The target was an FkbM family methyltransferase.

Target sequence: MQHQPARNSKLSKLRRLLKNFTPDNLRYSEFSFAQEGEDMILRRFVGKKTDGFFVDIGAHHPIRFSNTYRFYLDGWRGINVDAMPGSMLPFQKKRPRDINLEVPVSDKKEVLKFYIFNEPALNTFSEKEARAKDGKNNYKITDVKELQTVTLEDILHEHLPAGQQIDFMSVDVEGLDLQVLQSNNWEKYRPEYLLVEDLMSDVSDSLEGPLYKFLQSKDYKLVARSYNTAFYHDNRK

Starting minibinder sequence: MSELEELADGPMVRVPLNDDGDSRSVRFGLDERRRVYANVLTIRDGRPIVERFSADDPADQAELEQIAREFLDAVR

The two are predicted to dock like this:
């Protein structure tokens, strides 16, 4: 019987990697909720702690693609922040132990406009994207809300429990990550680990980016990457 | 393709590779053009390696979809 070779060596590698998903191994499987396994990577760094504290800026959903839900299930709690109107209703239901905040974060206090469409998937803070889609394919802006921003320092000052260590912070705010990070007081509020979106293709490209340079200036060291996420460790520890 | 719609929101499935903490995790998902991809995380000797598998041409995409279906059958 002639073996038919794989047409793509990458897909052949995928099949080899998947051979470990046997019925026996699947009996001991567990779920990871982060998009690229970031929660499993973090677990290797923070250990089997059950009382840790996280901060998630741009938290989006309490379970789907969450960098924090695995830890919540392990007993952790934290602060979840998202600017999208209505985003904290599912968090209040699924994550009642956490502090859940519906507020936009920026490097300064200002008023942002949020454009609401007849199709909720198109809702955006971007005037450019809203104007580009308004009046096309039956999409239209049905409301514009004005939302007051806060800084990351103000959030942590108000909501971080006294004496609480931040075991990790995750920041993913669609192109505003650097501004959010700049709004923190890095002499007062130092997460041990920091996760930020970094769309550079490899580690050497990351070392030349403004995110890396900023975090290095705050004594953070790049220690790992997933596909789109860079992991930093507090170099003062 | 209806079987594969479950991939849009599915979690990553993690299995142990040994008793020493090594593991492999895989997530099949759909990208913005509704094409199947896989993200595989392997943790070995405390070192994570993340690999993404996707395909540009139709024949490779069909094979990736078949791999995803075989995986879904195995984990259900």
């Amino acid at each position: 019987m002639q073996h038919q070779p794989a047409r793509n060596s990458k897909l052949s590698k995928l099949r080899r990697l998947l051979k470990n998903f046997t019925p026996d191994n699947l009996r001991y499987s567990e779920f990871s909720f982060a998009q690229e396994g970031e929660d499993m990577i973090l677990r290797r760094f923070v250990g089997k702690k059950t009382d840790g504290f996280f901060v998630d800026i741009g938290a989006h959903h309490p379970i789907r693609f969450s960098n924090t839900y695995r830890f919540y299930l392990d007993g952790w709690r934290g602060i979840n922040v998202d600017a999208m109107p209505g985003s904290m209703l599912p968090f209040q239901k699924k994550r009642p132990r956490d502090i859940n905040l519906e507020v936009p974060v920026s490097d300064k206090k200002e008023v942002l406009k949020f454009y609401i469409f007849n199709e909720p998937a198109l809702n955006t803070f971007s005037e450019k994207e809203a104007r580009a889609k308004d009046g096309k394919n039956n999409y239209k802006i049905t409301d514009v809300k004005e939302l007051q921003t806060v800084t990351l320092e103000d959030i942590l000052h108000e909501h971080l429990p006294a004496g609480q260590q931040i075991d990790f912070m995750s920041v993913d705010v669609e192109g505003l990550d650097l501004q959010v990070l700049q709004s923190n007081n890095w002499e007062k509020y130092r997460p041990e680990y920091l996760l930020v979106e970094d769309l550079m293709s490899d580690v050497s490209d990351s070392l030349e980016g403004p995110l890396y340079k900023f975090l290095q200036s705050k004594d953070y060291k790049l220690v790992a990457r997933s596909y789109n996420t860079a992991f930093y460790h507090d170099n003062r520890k | 393709m209806s079987e594969l719609e479950e991939l849009a929101d599915g979690p990553m499935v993690r299995v142990p590779l040994n008793d020493d903490g090594d593991s492999r995790s895989v997530r099949f998902g759909l990208d913005e053009r509704r094409r199947v991809y896989a993200n595989v995380l392997t943790i070995r000797d405390g070192r994570p390696i993340v690999e993404r598998f996707s395909a540009d041409d139709p024949a490779d995409q069909a094979e990736l979809e078949q791999i995803a279906r075989e995986f879904l059958d195995a984990v259900r």

All structures and binding effects described here were predicted by computation, and none was measured.

In trial 1, the V15Y/E51Y variant's predicted affinity sank far below that of the starting design, which remained the baseline. Binder V15, on strand 1, had rested against target F21, N25 and L26, while E51, on strand 4, had formed a salt bridge with target K13. The variant could not be placed reliably. Crowding at position 15 and loss of the charge pair were both plausible causes.

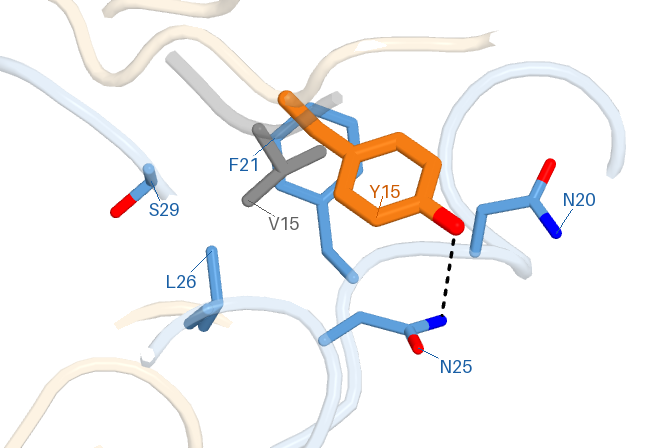
V15Y is shown with the old side chain in gray, the new one in orange, and target N20, F21, N25, L26 and S29 in blue. In every panel, a dashed line is a polar contact in that particular model; the discussion ignores those that don't recur across predictions.

In the V50L/A74L variant of trial 2, the binder's modelled hold on the target was about unchanged. On strand 4, L50 kept valine's contact with target S226 and added Y227. On helix 2, L74 reached target F21 and L26, where alanine had only grazed L26. Packing lost at target E36 and R44 may have offset these gains, and the baseline stood.

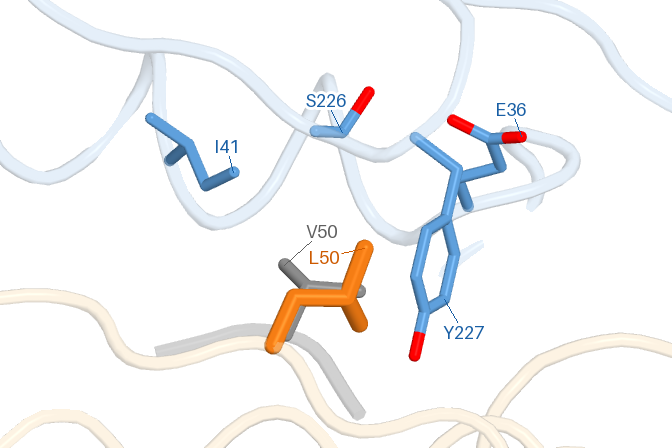
V50L is shown with target E36, I41, S226 and Y227.

Trial 3 introduced I43V, V50L and A68G, and the predicted outcome for binding was an improvement. Position 43, on strand 3, gave up target M40 and R44, position 50 left target S226, and position 68, on helix 2, had no lasting contact either way. Meanwhile, binder R27 gained hydrogen bonds to the backbone of target S32 and F33. The binder may have settled differently, though no single edit could be credited. All three entered the baseline.

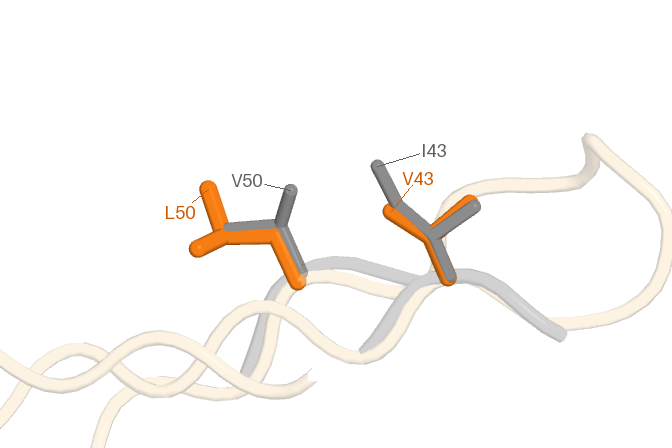
V50L and I43V are shown with the old binder laid onto the new pose.

Trial 4 combined M12T, V13Y and A59D, and the prediction placed it far below the baseline. On strand 1, M12 had paired its backbone with target S32 and touched M40, while V13 had sat against target F21 and F31. A59, on helix 2, had made no regular contact. No dependable pose emerged, perhaps because tyrosine was too large for valine's site, and the edits were dropped.

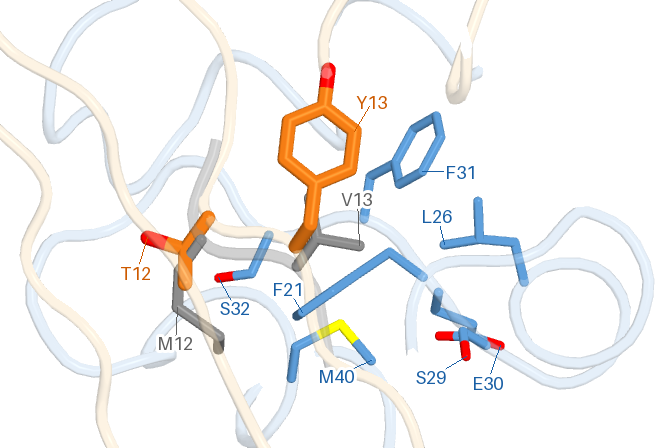
V13Y and M12T are shown with target F21, L26, S29, E30, F31, S32 and M40.

After I67Y and E70S in trial 5, the modelled interface was plausibly far less stable. On helix 2, I67 had lain against target L11, L14 and R15, and E70 had formed a salt bridge with that same arginine. The variant's position was uncertain, but a bulky ring may have disturbed the packing, and serine could not supply the charge. Neither edit was kept.

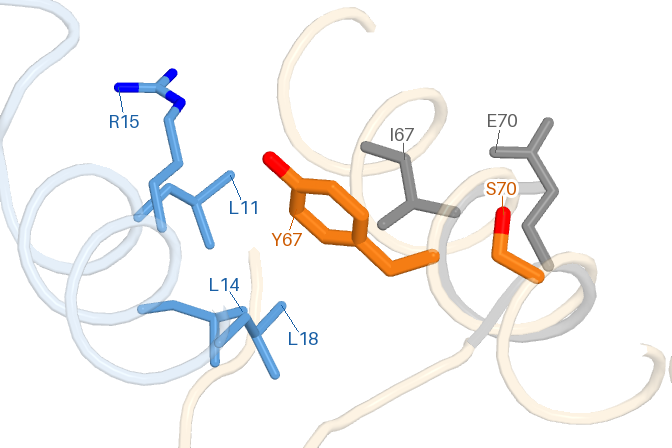
I67Y and E70S are shown with target L11, L14, R15 and L18.

With G10A and R34G in trial 6, the predicted association with the target seemed to improve. Binder loop position 10 only brushed target F33 before and after, and position 34, on strand 3, had no persistent partner. Binder F28 even lost its contact with target L18, so the contacts did not explain the gain. Both edits joined the baseline.

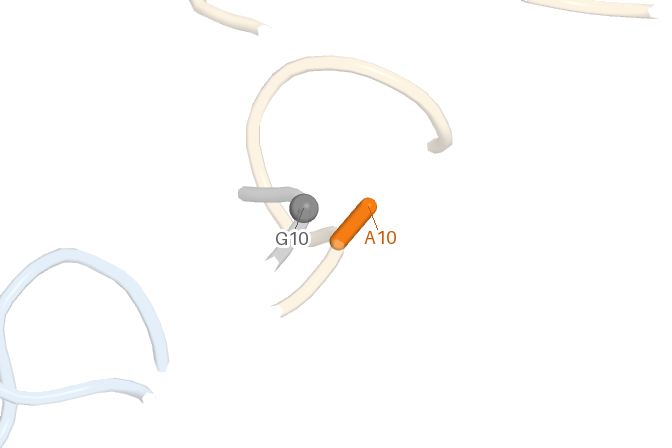
G10A is shown in close-up.

In trial 7, the M12Y/E63M variant's computed affinity fell far below the baseline. Binder Y12 preserved the backbone pairing with target S32. On helix 2, M63 still touched target L11 but lacked glutamate's salt bridge to R15. Binder R27 also lost its bonds to the target backbone and lay near the like charge of target R64. These polar changes could account for the decline, and the variant was set aside.

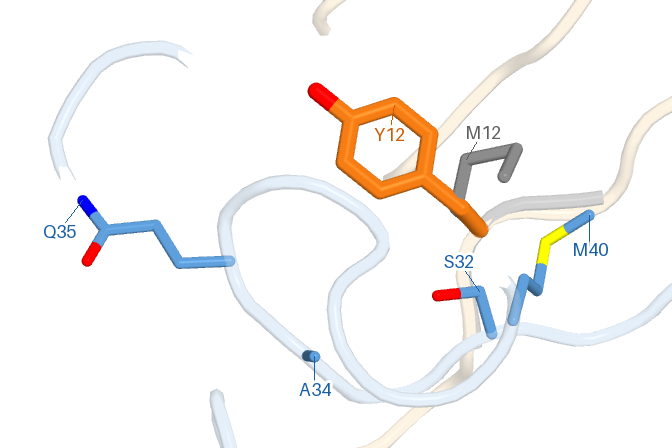
M12Y is shown with target S32, A34, Q35 and M40.

In the L64Y/F71H variant of trial 8, the binder's expected grip was much the same. Along helix 2, Y64 added target L14 to leucine's contact with L11, whereas the smaller, more polar H71 kept target F21 but lost L18. Binder D56 and D60 gained salt bridges to target K10 and R7, respectively. Gains and losses may have cancelled, and the baseline was retained.

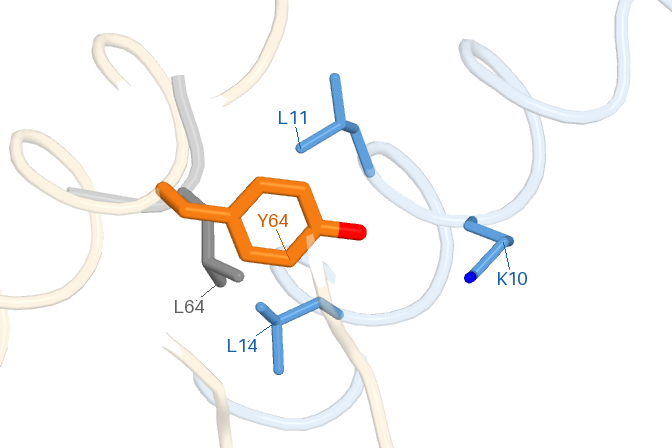
L64Y is shown with target K10, L11 and L14.

Trial 9 made the edits D9S, P11G and V75S, and the computed result was a steep decline in binding. D9, on helix 1, had touched target I63 and paired with the charge of R64. Loop residue P11 had leaned on target F31 and F33, and V75, on helix 2, on target L26. Removing a charge and nonpolar surface together may explain why no reliable pose was found. The edits were discarded.

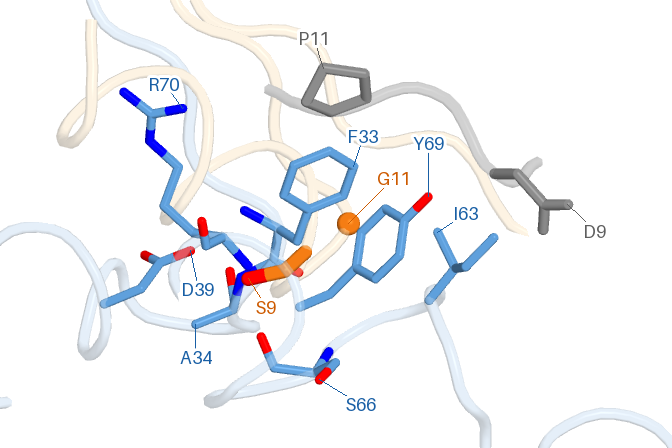
D9S and P11G are shown on the earlier design's pose, with target residues including F33, A34 and I63.

Trial 10 paired S23T with R24I, and the prediction put it above the baseline. On strand 2, I24 retained the packing against target L17 and F21 but gave up arginine's hydrogen bonds to N20 and the L17 backbone. Position 23 made no lasting contact, while binder P16 gained a backbone hydrogen bond to target N25. Isoleucine, being nonpolar and well suited to strands, may have fitted this patch better, although it was not tested alone. Both edits were carried forward.

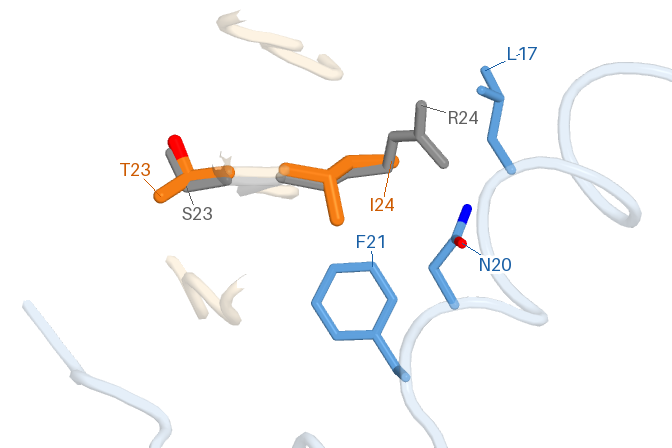
R24I and S23T are shown with target L17, N20 and F21.

After M12R and R27Q in trial 11, the predicted interface was plausibly less stable. Binder R12 kept the pairing with target S32 and added hydrogen bonds to the backbone of A34 and Q35. On strand 2, however, R27 had bonded to the backbone of target S32, F33 and A34 and rested on F65, and the shorter, neutral glutamine sustained none of this. That loss may have outweighed the new bonds, and the baseline stood.

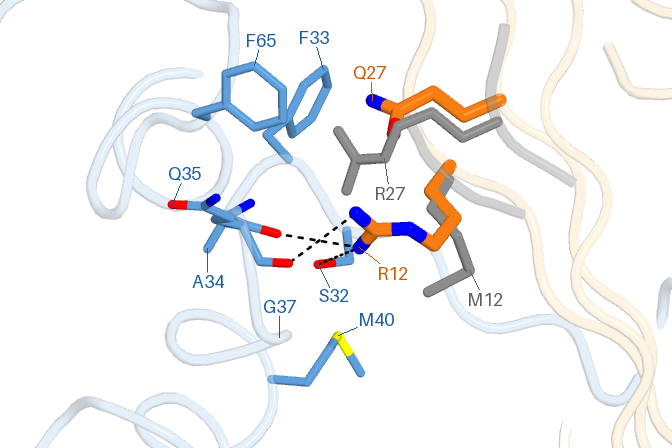
M12R and R27Q are shown with target S32, F33, A34, Q35 and F65.

With V13L and A59Y in trial 12, the modelled association seemed to deteriorate sharply. Binder L13 reached target L26 and S29 as well as F21 and F31, and Y59 only skimmed target H3. Elsewhere, binder A8, D9 and D60 lost packing against target R64, I63 and N8, respectively. The larger leucine may have gained its neighbors by shifting the binder, though a role for Y59 was not excluded. Neither edit was adopted.

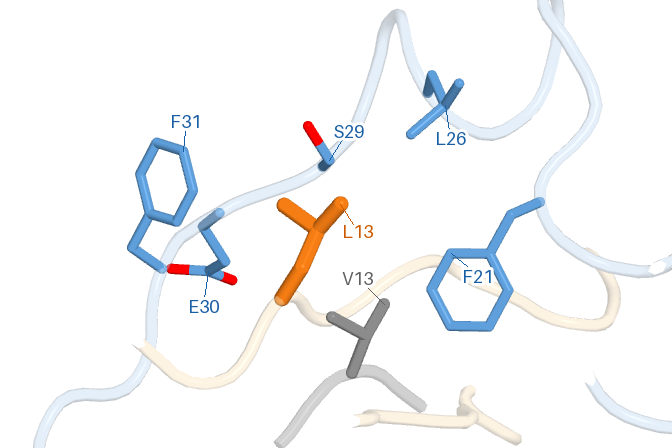
V13L is shown with target F21, L26, S29, E30 and F31.

In trial 13, the R27E/D57H/A59G variant's affinity probably slipped below the baseline, according to the prediction. Binder positions 57, in a loop, and 59 had no regular partners before or after. E27 lost arginine's contacts with target S32, F33, A34 and F65. Glutamate cannot donate hydrogen bonds to backbone carbonyls, and together with the glutamine result this suggested a need for arginine's reach and donor groups. The edits were dropped.

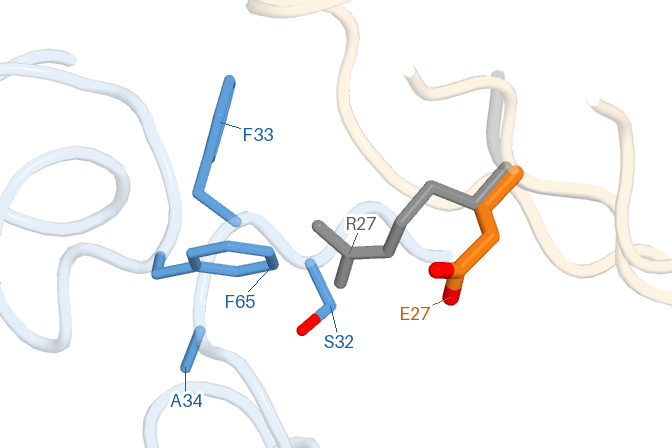
R27E is shown with target S32, F33, A34 and F65.

In the D20G/I49L variant of trial 14, the binder's computed hold was essentially unchanged. Neither loop position 20 nor position 49, on strand 4, engaged the target consistently with the old or new residue, which fitted the neutral result. The baseline stayed as it was.

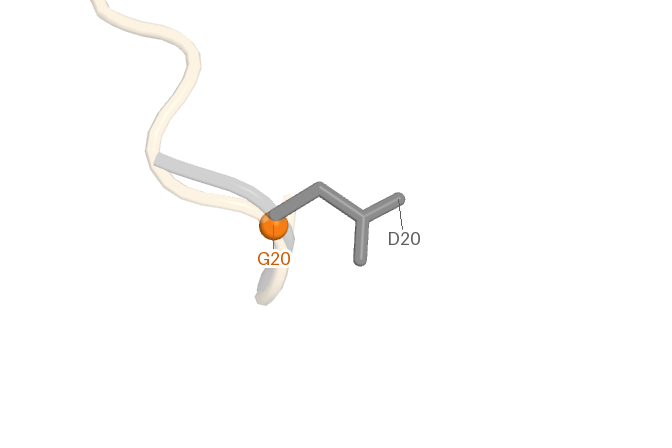
D20G is shown in close-up.

Trial 15 brought in F53Y and V75F, and the expected outcome for binding was a decline. On strand 4, Y53 kept target K10, L14 and L17 but lost K13. F75 added target F31 to valine's contact with L26, while the bond from binder P16 to target N25 disappeared. Either a hydroxyl in a largely nonpolar site or extra bulk at the end of helix 2 could have been responsible. Neither was kept.

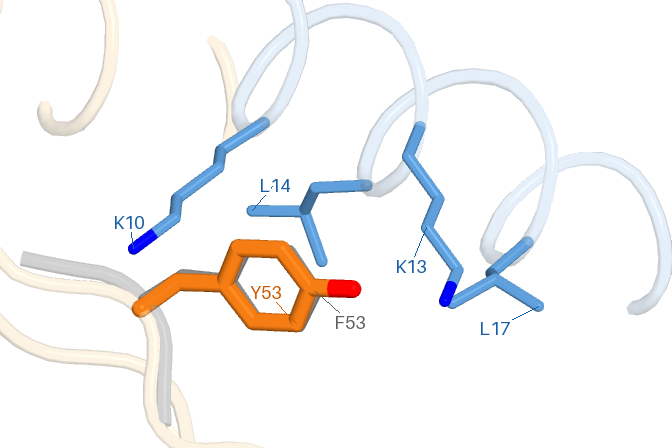
F53Y is shown with target K10, K13, L14 and L17.

Trial 16 combined R14Q, I24R and A74R, and the prediction ranked it below the baseline. On strand 1, Q14 preserved the backbone pairing with target E30 but lost the salt bridge. Binder R24 recovered its hydrogen bonds to target L17 and N20, and R74 reached target F21 and the L18 backbone. The added bonds apparently did not make up for losing the charge pair, the isoleucine or both, and the variant was set aside.

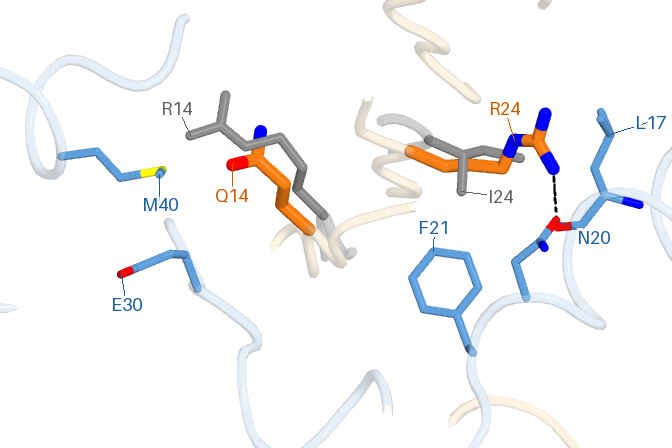
I24R and R14Q are shown with target L17, N20, F21, E30 and M40.

After D9R, P16V and A55V in trial 17, the computed interface was plausibly much less stable. Binder D9 had formed a salt bridge with target R64, P16 had engaged target N25 and Y28, and loop residue A55 had lacked a steady partner. Repulsion from reversing the charge beside R64 was a reasonable suspect, but there was no trustworthy pose to confirm it. The baseline was retained.

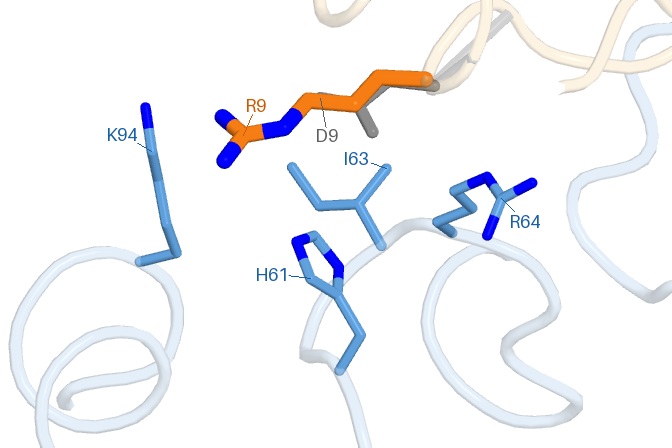
D9R is shown with target H61, I63, R64 and K94.

With V40K and E51R in trial 18, the predicted association seemed to weaken greatly. V40, on strand 3, had lightly touched target L14 and L17, and binder E51 had paired with target K13. The variant could not be positioned with confidence. Its edits presumably put one positive charge beside leucines and another beside a lysine, and neither was carried forward.

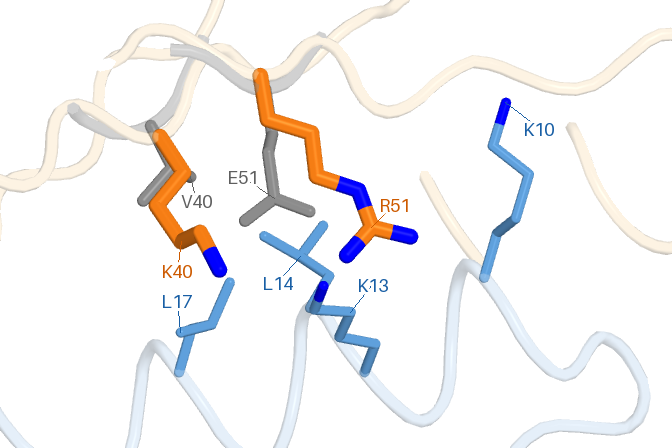
E51R and V40K are shown on the earlier design's pose, with target K10, K13, L14 and L17.

The best design overall came from trial 10 and carried G10A, S23T, R24I, R34G, I43V, V50L and A68G. It was predicted to bind far better than the starting design, with a confidently modelled interface.

Final sequence: MSELEELADAPMVRVPLNDDGDTISVRFGLDERGRVYANVLTVRDGRPILERFSADDPADQAELEQIGREFLDAVR

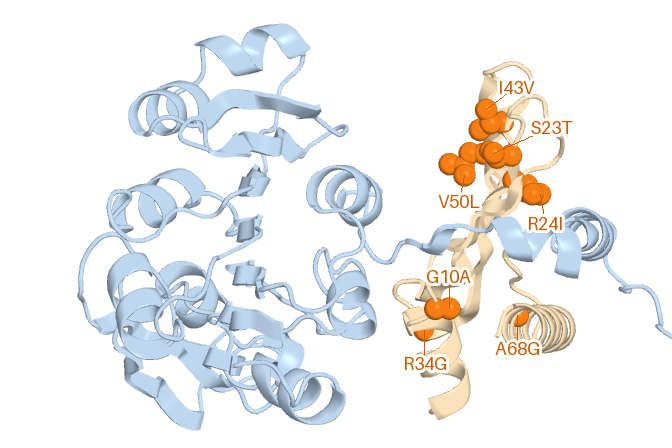
The whole final complex is shown with the target in pale blue, the binder in pale orange and the side chains that differ from the start as orange spheres.

The predictions favored a binder that paired the backbone of positions 12 and 14 with target S32 and E30, flanked by compact nonpolar side chains. Binder P11, V13, V15 and P16 covered the patch around target F21, L26, Y28, F31 and F33. Binder I24, V26, F53, L64, I67 and F71 supplied hydrophobic surface for target L11, L14, L17, L18 and F21, although Y64 with H71 was tolerated. Around this core, the preferred designs kept complementary charges: binder D9 for target R64, R14 for target E30, E51 for target K13, and E63 and E70 for target R15. They also kept binder R27 to bond with the target backbone from S32 to A34.

The predictions disfavored variants that removed or reversed those charges, replaced binder M12, enlarged V13, V15 or I67, or put a charge at V40. Since edits came in groups, these preferences were inferences, best supported where they recurred, as at binder positions 9, 12, 13, 27 and 51. Extra contacts from a larger side chain were a poor guide to predicted binding, and the variants that improved all left the paired strand, the salt-bridging residues and R27 in place.